# A nanobody against a DUF6908 protein, mutation by mutation

The binder covers a surface where strands, helices and loops meet on its target, a DUF6908 domain-containing protein from unclassified Bdellovibrionales. The target sequence may represent just one domain.

Target: MNKKAPLQKEETMKTAIEKILKSHNQLDAFNRGDGFHIRIVNEPYMPLSIERHGSTVTVTHYFEANGDLVPDPDMEFTVMPDGAWLPVAIQHSTGHYFRSFDLDDQGSQLVKPKMLRDLQSFARQWGRNLIAQGFARIIKAAAS

Starting nanobody: EVQLVESGGGLVQAGGSLRLSCVASGITIKGLLMAWYRQPPGNERDWVATIFGESTNYADSVKGRFTVSRDNAKNTLYLQMNSLEPEDTATYYCWDGLNNIWGQGTLVTVSS

Predicted starting complex, target first:
């Protein structure tokens, strides 16, 4: 018997990452926000890194090029006071961010609505991929 | 199954132009993170340009000469290459950042 899903999306990046961290017994450590990092190997897929520093969460796949780790992609989220994850950036190749905001002359953030929607859509699809690829079923992890 | 197929490469004289195409199947590319890379003969694959939504970024070596774009109706990514130089000679690859899928590449040769 399938329970009817709530109006919230079960395949969001937050939901996917929480499932993954719970299956690796790391959800409590992640929620403390005190410099958390985990690297999960799930062959044949690229390794997954999950980091948290305060309210900043980073989700990254890496591949190796010429002995260097290349972040492709790397997404950054802000954990809002209500616990929601707001996607703030995606990076492909070092130093090239697409951000959901611009900064004004005083350093205040001005939301870019179309970019925010694109980031939300990408994060949703990526979260679904991570679950489908079995990252929540893998116990091997390289914590650092 | 997601596939990316590049085309439009060929031989061109320095100063010339080419437009590369990357036709995607098995995925809708609208709004996705996608990129062009190139691999010069005997060298490693280098990043060229990235598109996400309507926003673009370029490697310094191609900035102002190359333009990445997409046609959502044709499910096709483009790379317009102008003012070509011999050092642009490479096999050009299309990349899909959601699935980490590469095309088989299209060769561009720029003669002096």
């Amino acid at each position: 018997m399938n329970k009817k899903a709530p109006l919230q999306k079960e395949e969001t990046m937050k939901t996917a990452i929480e499932k993954i961290l719970k299956s690796h017994n790391q959800l409590d450590a992640f929620n403390r926000g005190d410099g958390f990092h985990i690297r999960i190997v799930n062959e044949p897929y690229m390794p997954l890194s999950i980091e948290r520093h305060g309210s900043t969460v980073t989700v990254t796949h890496y591949f190796e090029a010429n002995g260097d780790l290349v972040p492709d992609p790397d997404m950054e989220f802000t954990v809002m006071p209500d616990g929601a994850w707001l996607p703030v950036a995606i990076q492909h190749s070092t130093g090239h961010y697409f951000r959901s905001f611009d900064l004004d002359d005083q350093g205040s953030q001005l939301v870019k609505p179309k970019m925010l929607r694109d980031l939300q859509s990408f994060a949703r699809q990526w979260g679904r991929n991570l679950i489908a690829q079995g990252f929540a079923r893998i116990i091997k992890a390289a914590a650092s | 199954e997601v596939q990316l197929v590049e085309s439009g490469g060929g031989l061109v004289q320095a100063g010339g132009s080419l437009r590369l195409s990357c036709v995607a199947s098995g995925i809708t590319i609208k709004g996705l993170l996608m990129a062009w890379y190139r691999q010069p003969p005997g060298n490693e694959r280098d990043w060229v340009a990235t598109i996400f939504g309507e926003s673009t970024n370029y490697a310094d070596s191609v900035k102002g000469r190359f333009t990445v774009s997409r046609d959502n109706a044709k499910n096709t990514l483009y790379l317009q290459m102008n003012s070509l130089e011999p050092e642009d000679t490479a096999t050009y690859y299309c990349w899909d950042g959601l699935n980490n899928i590469w095309g088989q590449g299209t060769l561009v040769t720029v003669s002096s």

All structures and binding effects here come from computational prediction, not from experiments. Residues are numbered sequentially along each chain, without an antibody numbering scheme. Each variant is made from and compared with the incumbent, the best design so far.

## Variant 1

Q: How does L98Y, in the binder's CDR3 loop, affect predicted binding?

A: It is strongly disfavored by the calculation, and the starting design stays. The binder's Leu98 rests against the target's helical residues Phe122, Gln125 and Trp126. Tyrosine yields no reliable model of the complex, so it is only an inference that its rigid ring fits poorly here.

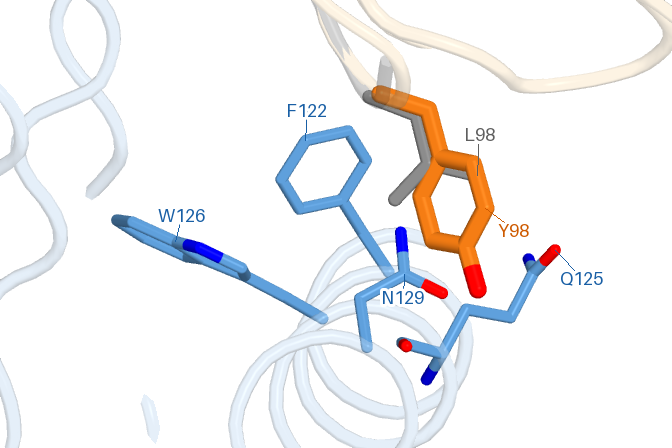
L98Y laid onto the earlier design's pose near target Phe122, Gln125, Trp126 and Asn129, with the old side chain gray, the new one orange and target residues blue. Each close-up shows one of several predicted models, with close polar atoms joined by dashes; the text goes by what most predictions agree on, which may be fewer bonds.

## Variant 2

Q: What does L98I do at the same position?

A: This variant comes out behind in the prediction, with no dependable placement on the target. Isoleucine matches leucine in size and hydrophobicity but branches nearer the backbone, suggesting that shape matters against the target's Phe122 and Trp126.

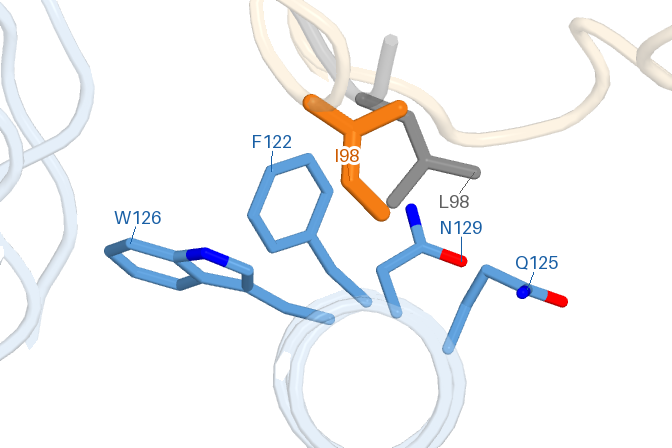
L98I with target Phe122, Gln125, Trp126 and Asn129.

## Variant 3

Q: How does G53L, in CDR2, compare with the incumbent?

A: Predicted binding is much weaker. The binder's Gly53 only grazes the target's Asp118, and the leucine variant cannot be positioned with confidence. There may be little room for a side chain, or the loop may need glycine's flexible backbone.

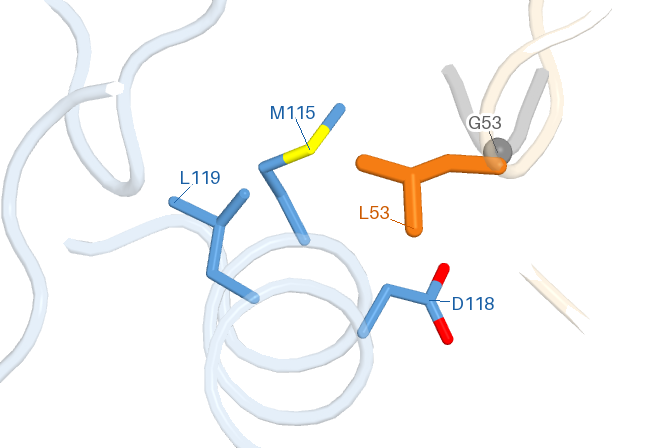
G53L with target Met115, Asp118 and Leu119.

## Variant 4

Q: What follows from N57K, also in CDR2?

A: The variant is predicted to bind better and becomes the incumbent. The binder's Asn57 lies against the target's His96 and Phe98. Lysine keeps those contacts, reaches the target's Tyr97 and hydrogen-bonds to its backbone. The longer carbon chain may cover the neighboring rings better.

The gain comes despite losing a hydrogen bond from binder Glu44 to target Asn66, along with the contact between binder Trp47 and target His92.

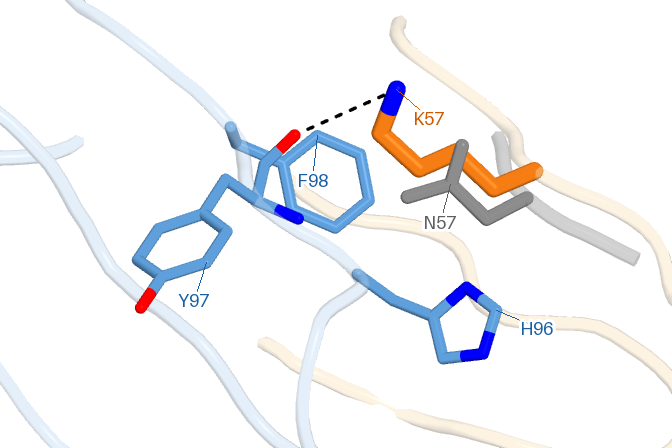
N57K with target His96, Tyr97 and Phe98.

## Variant 5

Q: With Lys57 in the binder, how does G53H fare?

A: It is disfavored by the calculation. Where glycine hardly meets the target's Asp118, histidine presses against it and forms a hydrogen bond, and binder Trp47 regains target His92. These added contacts do not explain the decline, which may reflect a cost of replacing glycine in this loop.

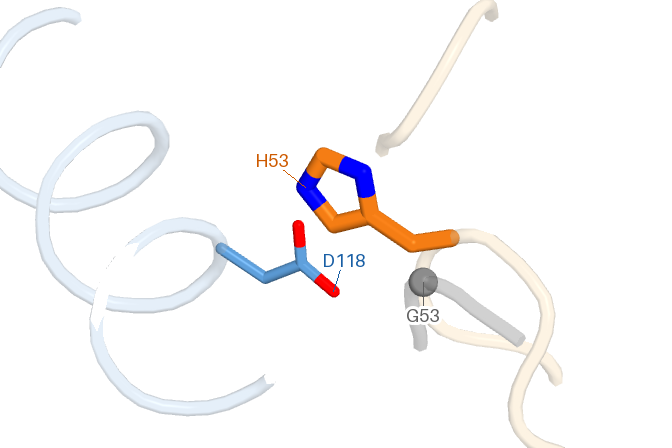
G53H with target Asp118.

## Variant 6

Q: What happens with G53Q?

A: The variant comes out far behind in the prediction. Glutamine could in principle hydrogen-bond to the target's Asp118, but no trustworthy binding geometry emerges. Hydrophobic, aromatic and flexible polar replacements all trail glycine, which points to a constraint of space or backbone shape.

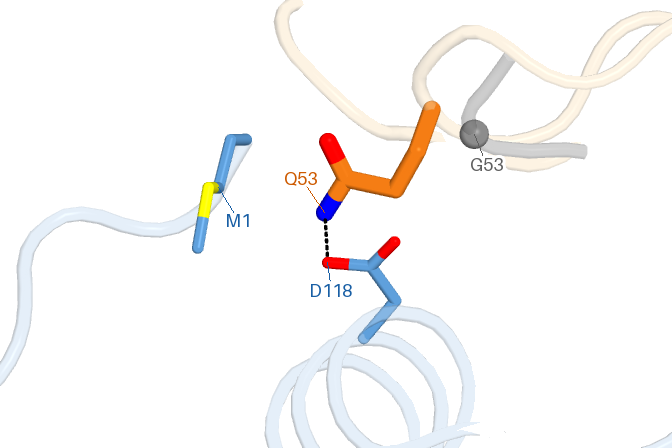
G53Q with target Met1 and Asp118.

## Variant 7

Q: What is the effect of N100L, in CDR3?

A: Predicted binding is stronger, so Leu100 joins Lys57 in the incumbent. The binder's Asn100 contacts the target's Met46, whereas leucine contacts both Met46 and His61. A nonpolar side chain plausibly suits methionine and a histidine ring better than an amide does. Binder Tyr37 also gains a hydrogen bond to target Asp72, which may contribute.

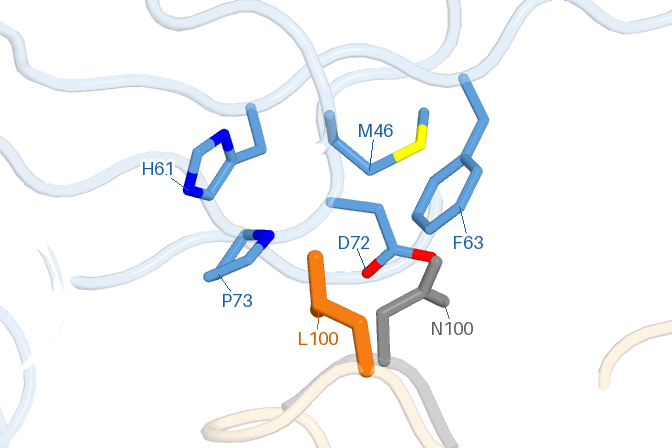
N100L with target Met46, His61, Phe63, Asp72 and Pro73.

## Variant 8

Q: How does the calculation treat F52I, in CDR2?

A: The variant is predicted to bind worse. The binder's Phe52 bridges the target's strand residues Ile90 and Phe98 and its helical residues Met115, Asp118, Leu119 and Phe122. Isoleucine keeps Ile90, Phe98 and Phe122 but misses the rest, probably leaving this largely hydrophobic site underfilled.

Elsewhere, binder Tyr37 trades its hydrogen bond to target Asp72 for one to Ser93. Binder Lys57 loses target His96, and binder Leu98 gains target Asn129.

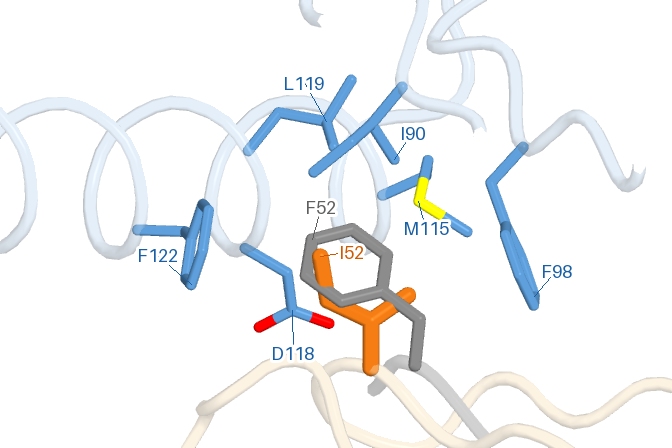
F52I with target Ile90, Phe98, Met115, Asp118, Leu119 and Phe122.

## Variant 9

Q: Where does G97I, in CDR3, stand against the incumbent?

A: Far behind in the prediction. The binder's Gly97 just brushes the target's Pro73 and Phe122, while isoleucine sits against both and against Asp72. However, binder Trp95 leaves target Asp72 and His92 for Phe63, and binder Tyr37 loses its hydrogen bond to His92. The added bulk appears to displace useful neighbors.

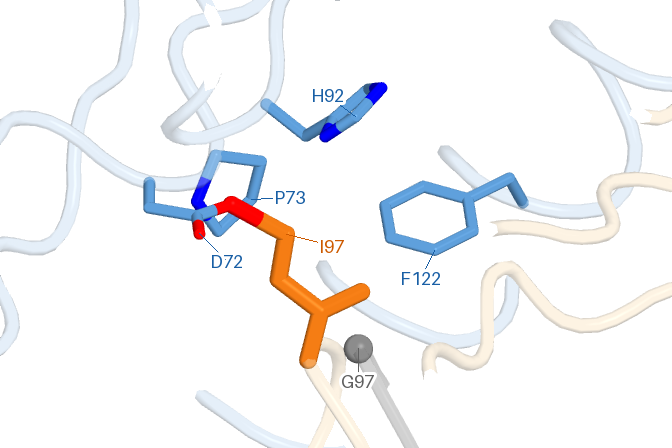
G97I with target Asp72, Pro73, His92 and Phe122.

## Variant 10

Q: What does K57I do to predicted binding?

A: The calculation favors it, and the new incumbent carries Ile57 and Leu100. Isoleucine retains the target's His96 and Phe98 but gives up lysine's contact and backbone hydrogen bond with Tyr97. Binder Trp47 also picks up target Thr94.

Neither that hydrogen bond nor the positive charge is therefore needed. The progression from asparagine to lysine to isoleucine suggests that nonpolar surface against the target's rings is what counts.

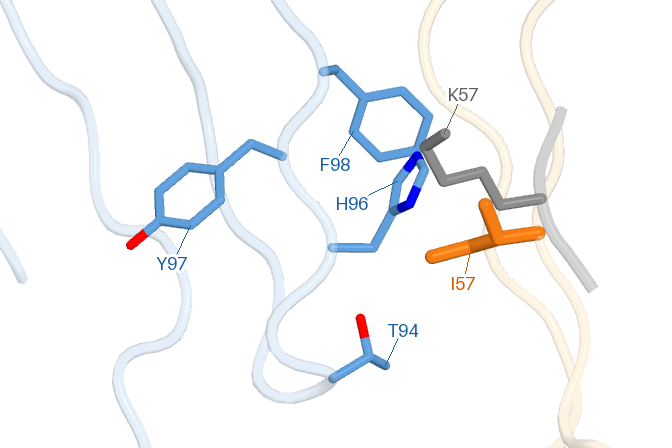
K57I with target Thr94, His96, Tyr97 and Phe98.

## Variant 11

Q: How does L33F, in CDR1, perform?

A: Predicted binding is weaker. In the incumbent, Leu33 touches the target's Ile90, His92 and Phe122, and phenylalanine extends this to Pro73, Gln91 and Phe98. Meanwhile, the binder's Tyr37 and Trp95 both lose target His92, and the hydrogen bond from Tyr37 goes too. The larger ring seems to gain its contacts at their expense.

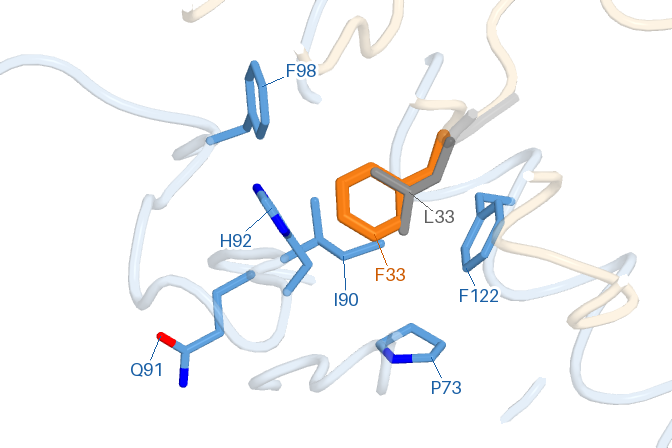
L33F with target Pro73, Ile90, Gln91, His92, Phe98 and Phe122.

## Variant 12

Q: What comes of S55N, in CDR2?

A: Predicted binding is essentially unchanged, and the incumbent keeps Ser55. Serine lies against the target's Phe98, and asparagine also reaches Met115. The position seems to accept either small polar residue, with no evident benefit from the extra contact.

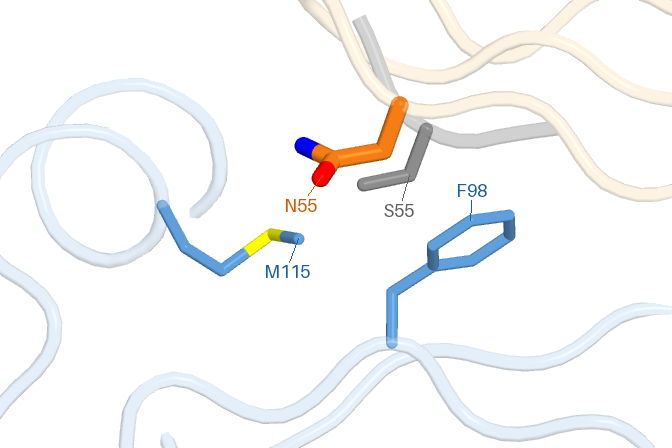
S55N with target Phe98 and Met115.

## Variant 13

Q: What is the result of L98T?

A: The variant is predicted to bind much worse, and its placement is uncertain. Threonine is shorter and more polar than leucine, so it probably cannot reproduce the fit against the target's Phe122, Gln125 and Trp126. Together with the tyrosine and isoleucine results, this suggests a site that selects for leucine's particular shape.

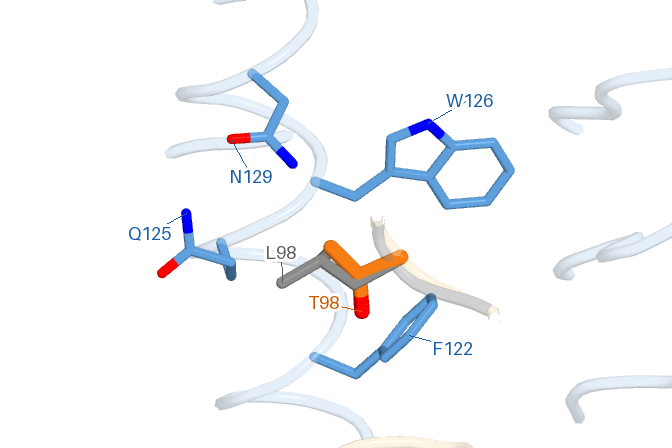
L98T with target Phe122, Gln125, Trp126 and Asn129.

## Variant 14

Q: How does E54D, in CDR2, compare?

A: It comes out about level in the prediction, so the binder's Glu54 stays. Glutamate both lies against the target's Lys114 and forms a salt bridge with it. The shorter aspartate keeps only the salt bridge, suggesting that side-chain length matters little while the charges still pair.

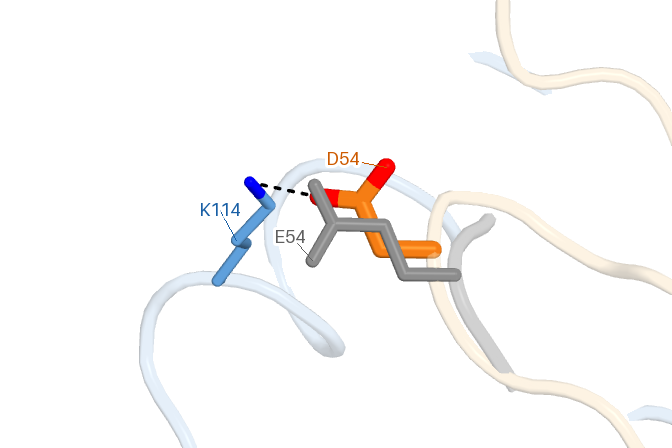
E54D with target Lys114.

## Variant 15

Q: What does the calculation make of N99D, in CDR3?

A: It disfavors the mutation. The binder's Asn99 hydrogen-bonds to the target's Asn129, whereas aspartate makes only glancing contact. Although similar in size, aspartate lacks the amide's hydrogen-bond donor and adds a negative charge, either of which could account for the decline.

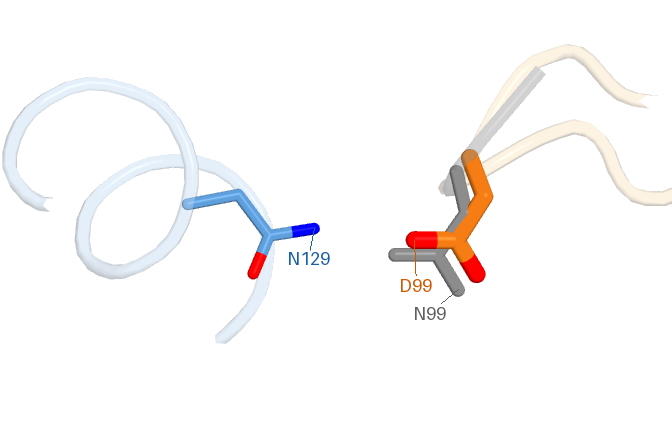
N99D with target Asn129.

## Variant 16

Q: How does F52Y affect the design?

A: Predicted binding is far weaker, and the calculation gives no credible arrangement of the complex. Tyrosine adds only a hydroxyl to the binder's Phe52, but that group may be hard to bury among target residues such as Ile90, Leu119 and Phe122. Taken with F52I, this implies a need for a ring that fills the site without a polar tip.

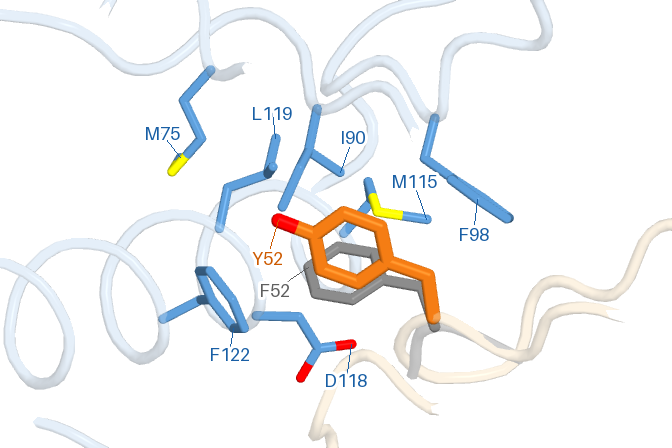
F52Y laid onto the earlier design's pose near target Met75, Ile90, Phe98, Met115, Asp118, Leu119 and Phe122.

## Variant 17

Q: What happens with A35K, in CDR1?

A: The variant comes out behind in the prediction. The binder's Ala35 scarcely reaches the target's His92. Lysine lies against it, hydrogen-bonds to its backbone and forms a salt bridge with target Asp72. The binder's Thr50 and Ile57 also make new contacts with His92, and its Trp47 meets target Ser93.

However, binder Leu33 and Tyr37 lose His92, including the hydrogen bond from Tyr37. That disruption, or the cost of burying a charge, may outweigh the gains.

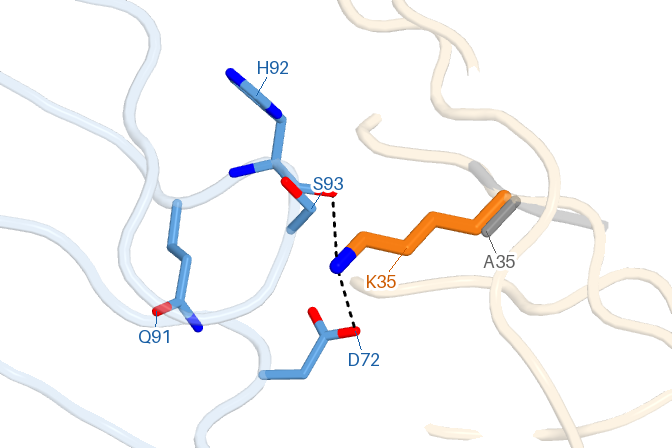
A35K with target Asp72, Gln91, His92 and Ser93.

## What this target wants from a binder

The best design overall is N57I/N100L. It is predicted to bind far better than the starting nanobody, and its interface is modelled with confidence.

Final nanobody: EVQLVESGGGLVQAGGSLRLSCVASGITIKGLLMAWYRQPPGNERDWVATIFGESTIYADSVKGRFTVSRDNAKNTLYLQMNSLEPEDTATYYCWDGLNLIWGQGTLVTVSS

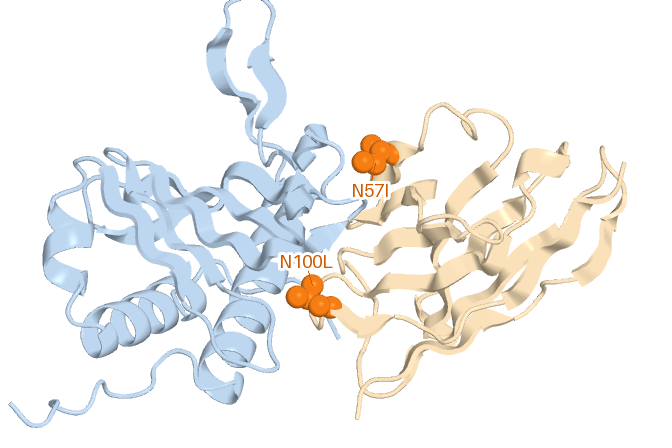
The whole final complex, with the target pale blue, the binder pale orange and the side chains that differ from the start as orange spheres.

The predictions favor closely fitted hydrophobic side chains at the heart of the interface. Binder position 52 prefers phenylalanine between the target's strands and helical surface, and position 98 prefers leucine against target Phe122, Gln125 and Trp126. The modelled gains come from replacing asparagines with nonpolar residues: Ile57 against target His96 and Phe98, and Leu100 against target Met46 and His61.

The calculation also favors preserving the arrangement around target His92, which hydrogen-bonds with the binder's Tyr37 and Thr50 and contacts its Leu33 and Trp95. The bulkier residues tried at binder positions 33, 35 and 97 all cost the Tyr37 hydrogen bond and are disfavored despite their new contacts.

Among the binder's polar residues, the predictions prefer Asn99 to aspartate opposite target Asn129. They accept either acidic residue at position 54 opposite target Lys114, and serine or asparagine at position 55. They argue against replacing the binder's Gly53, reshaping Phe52 or Leu98, or adding bulk that crowds the partners of target His92.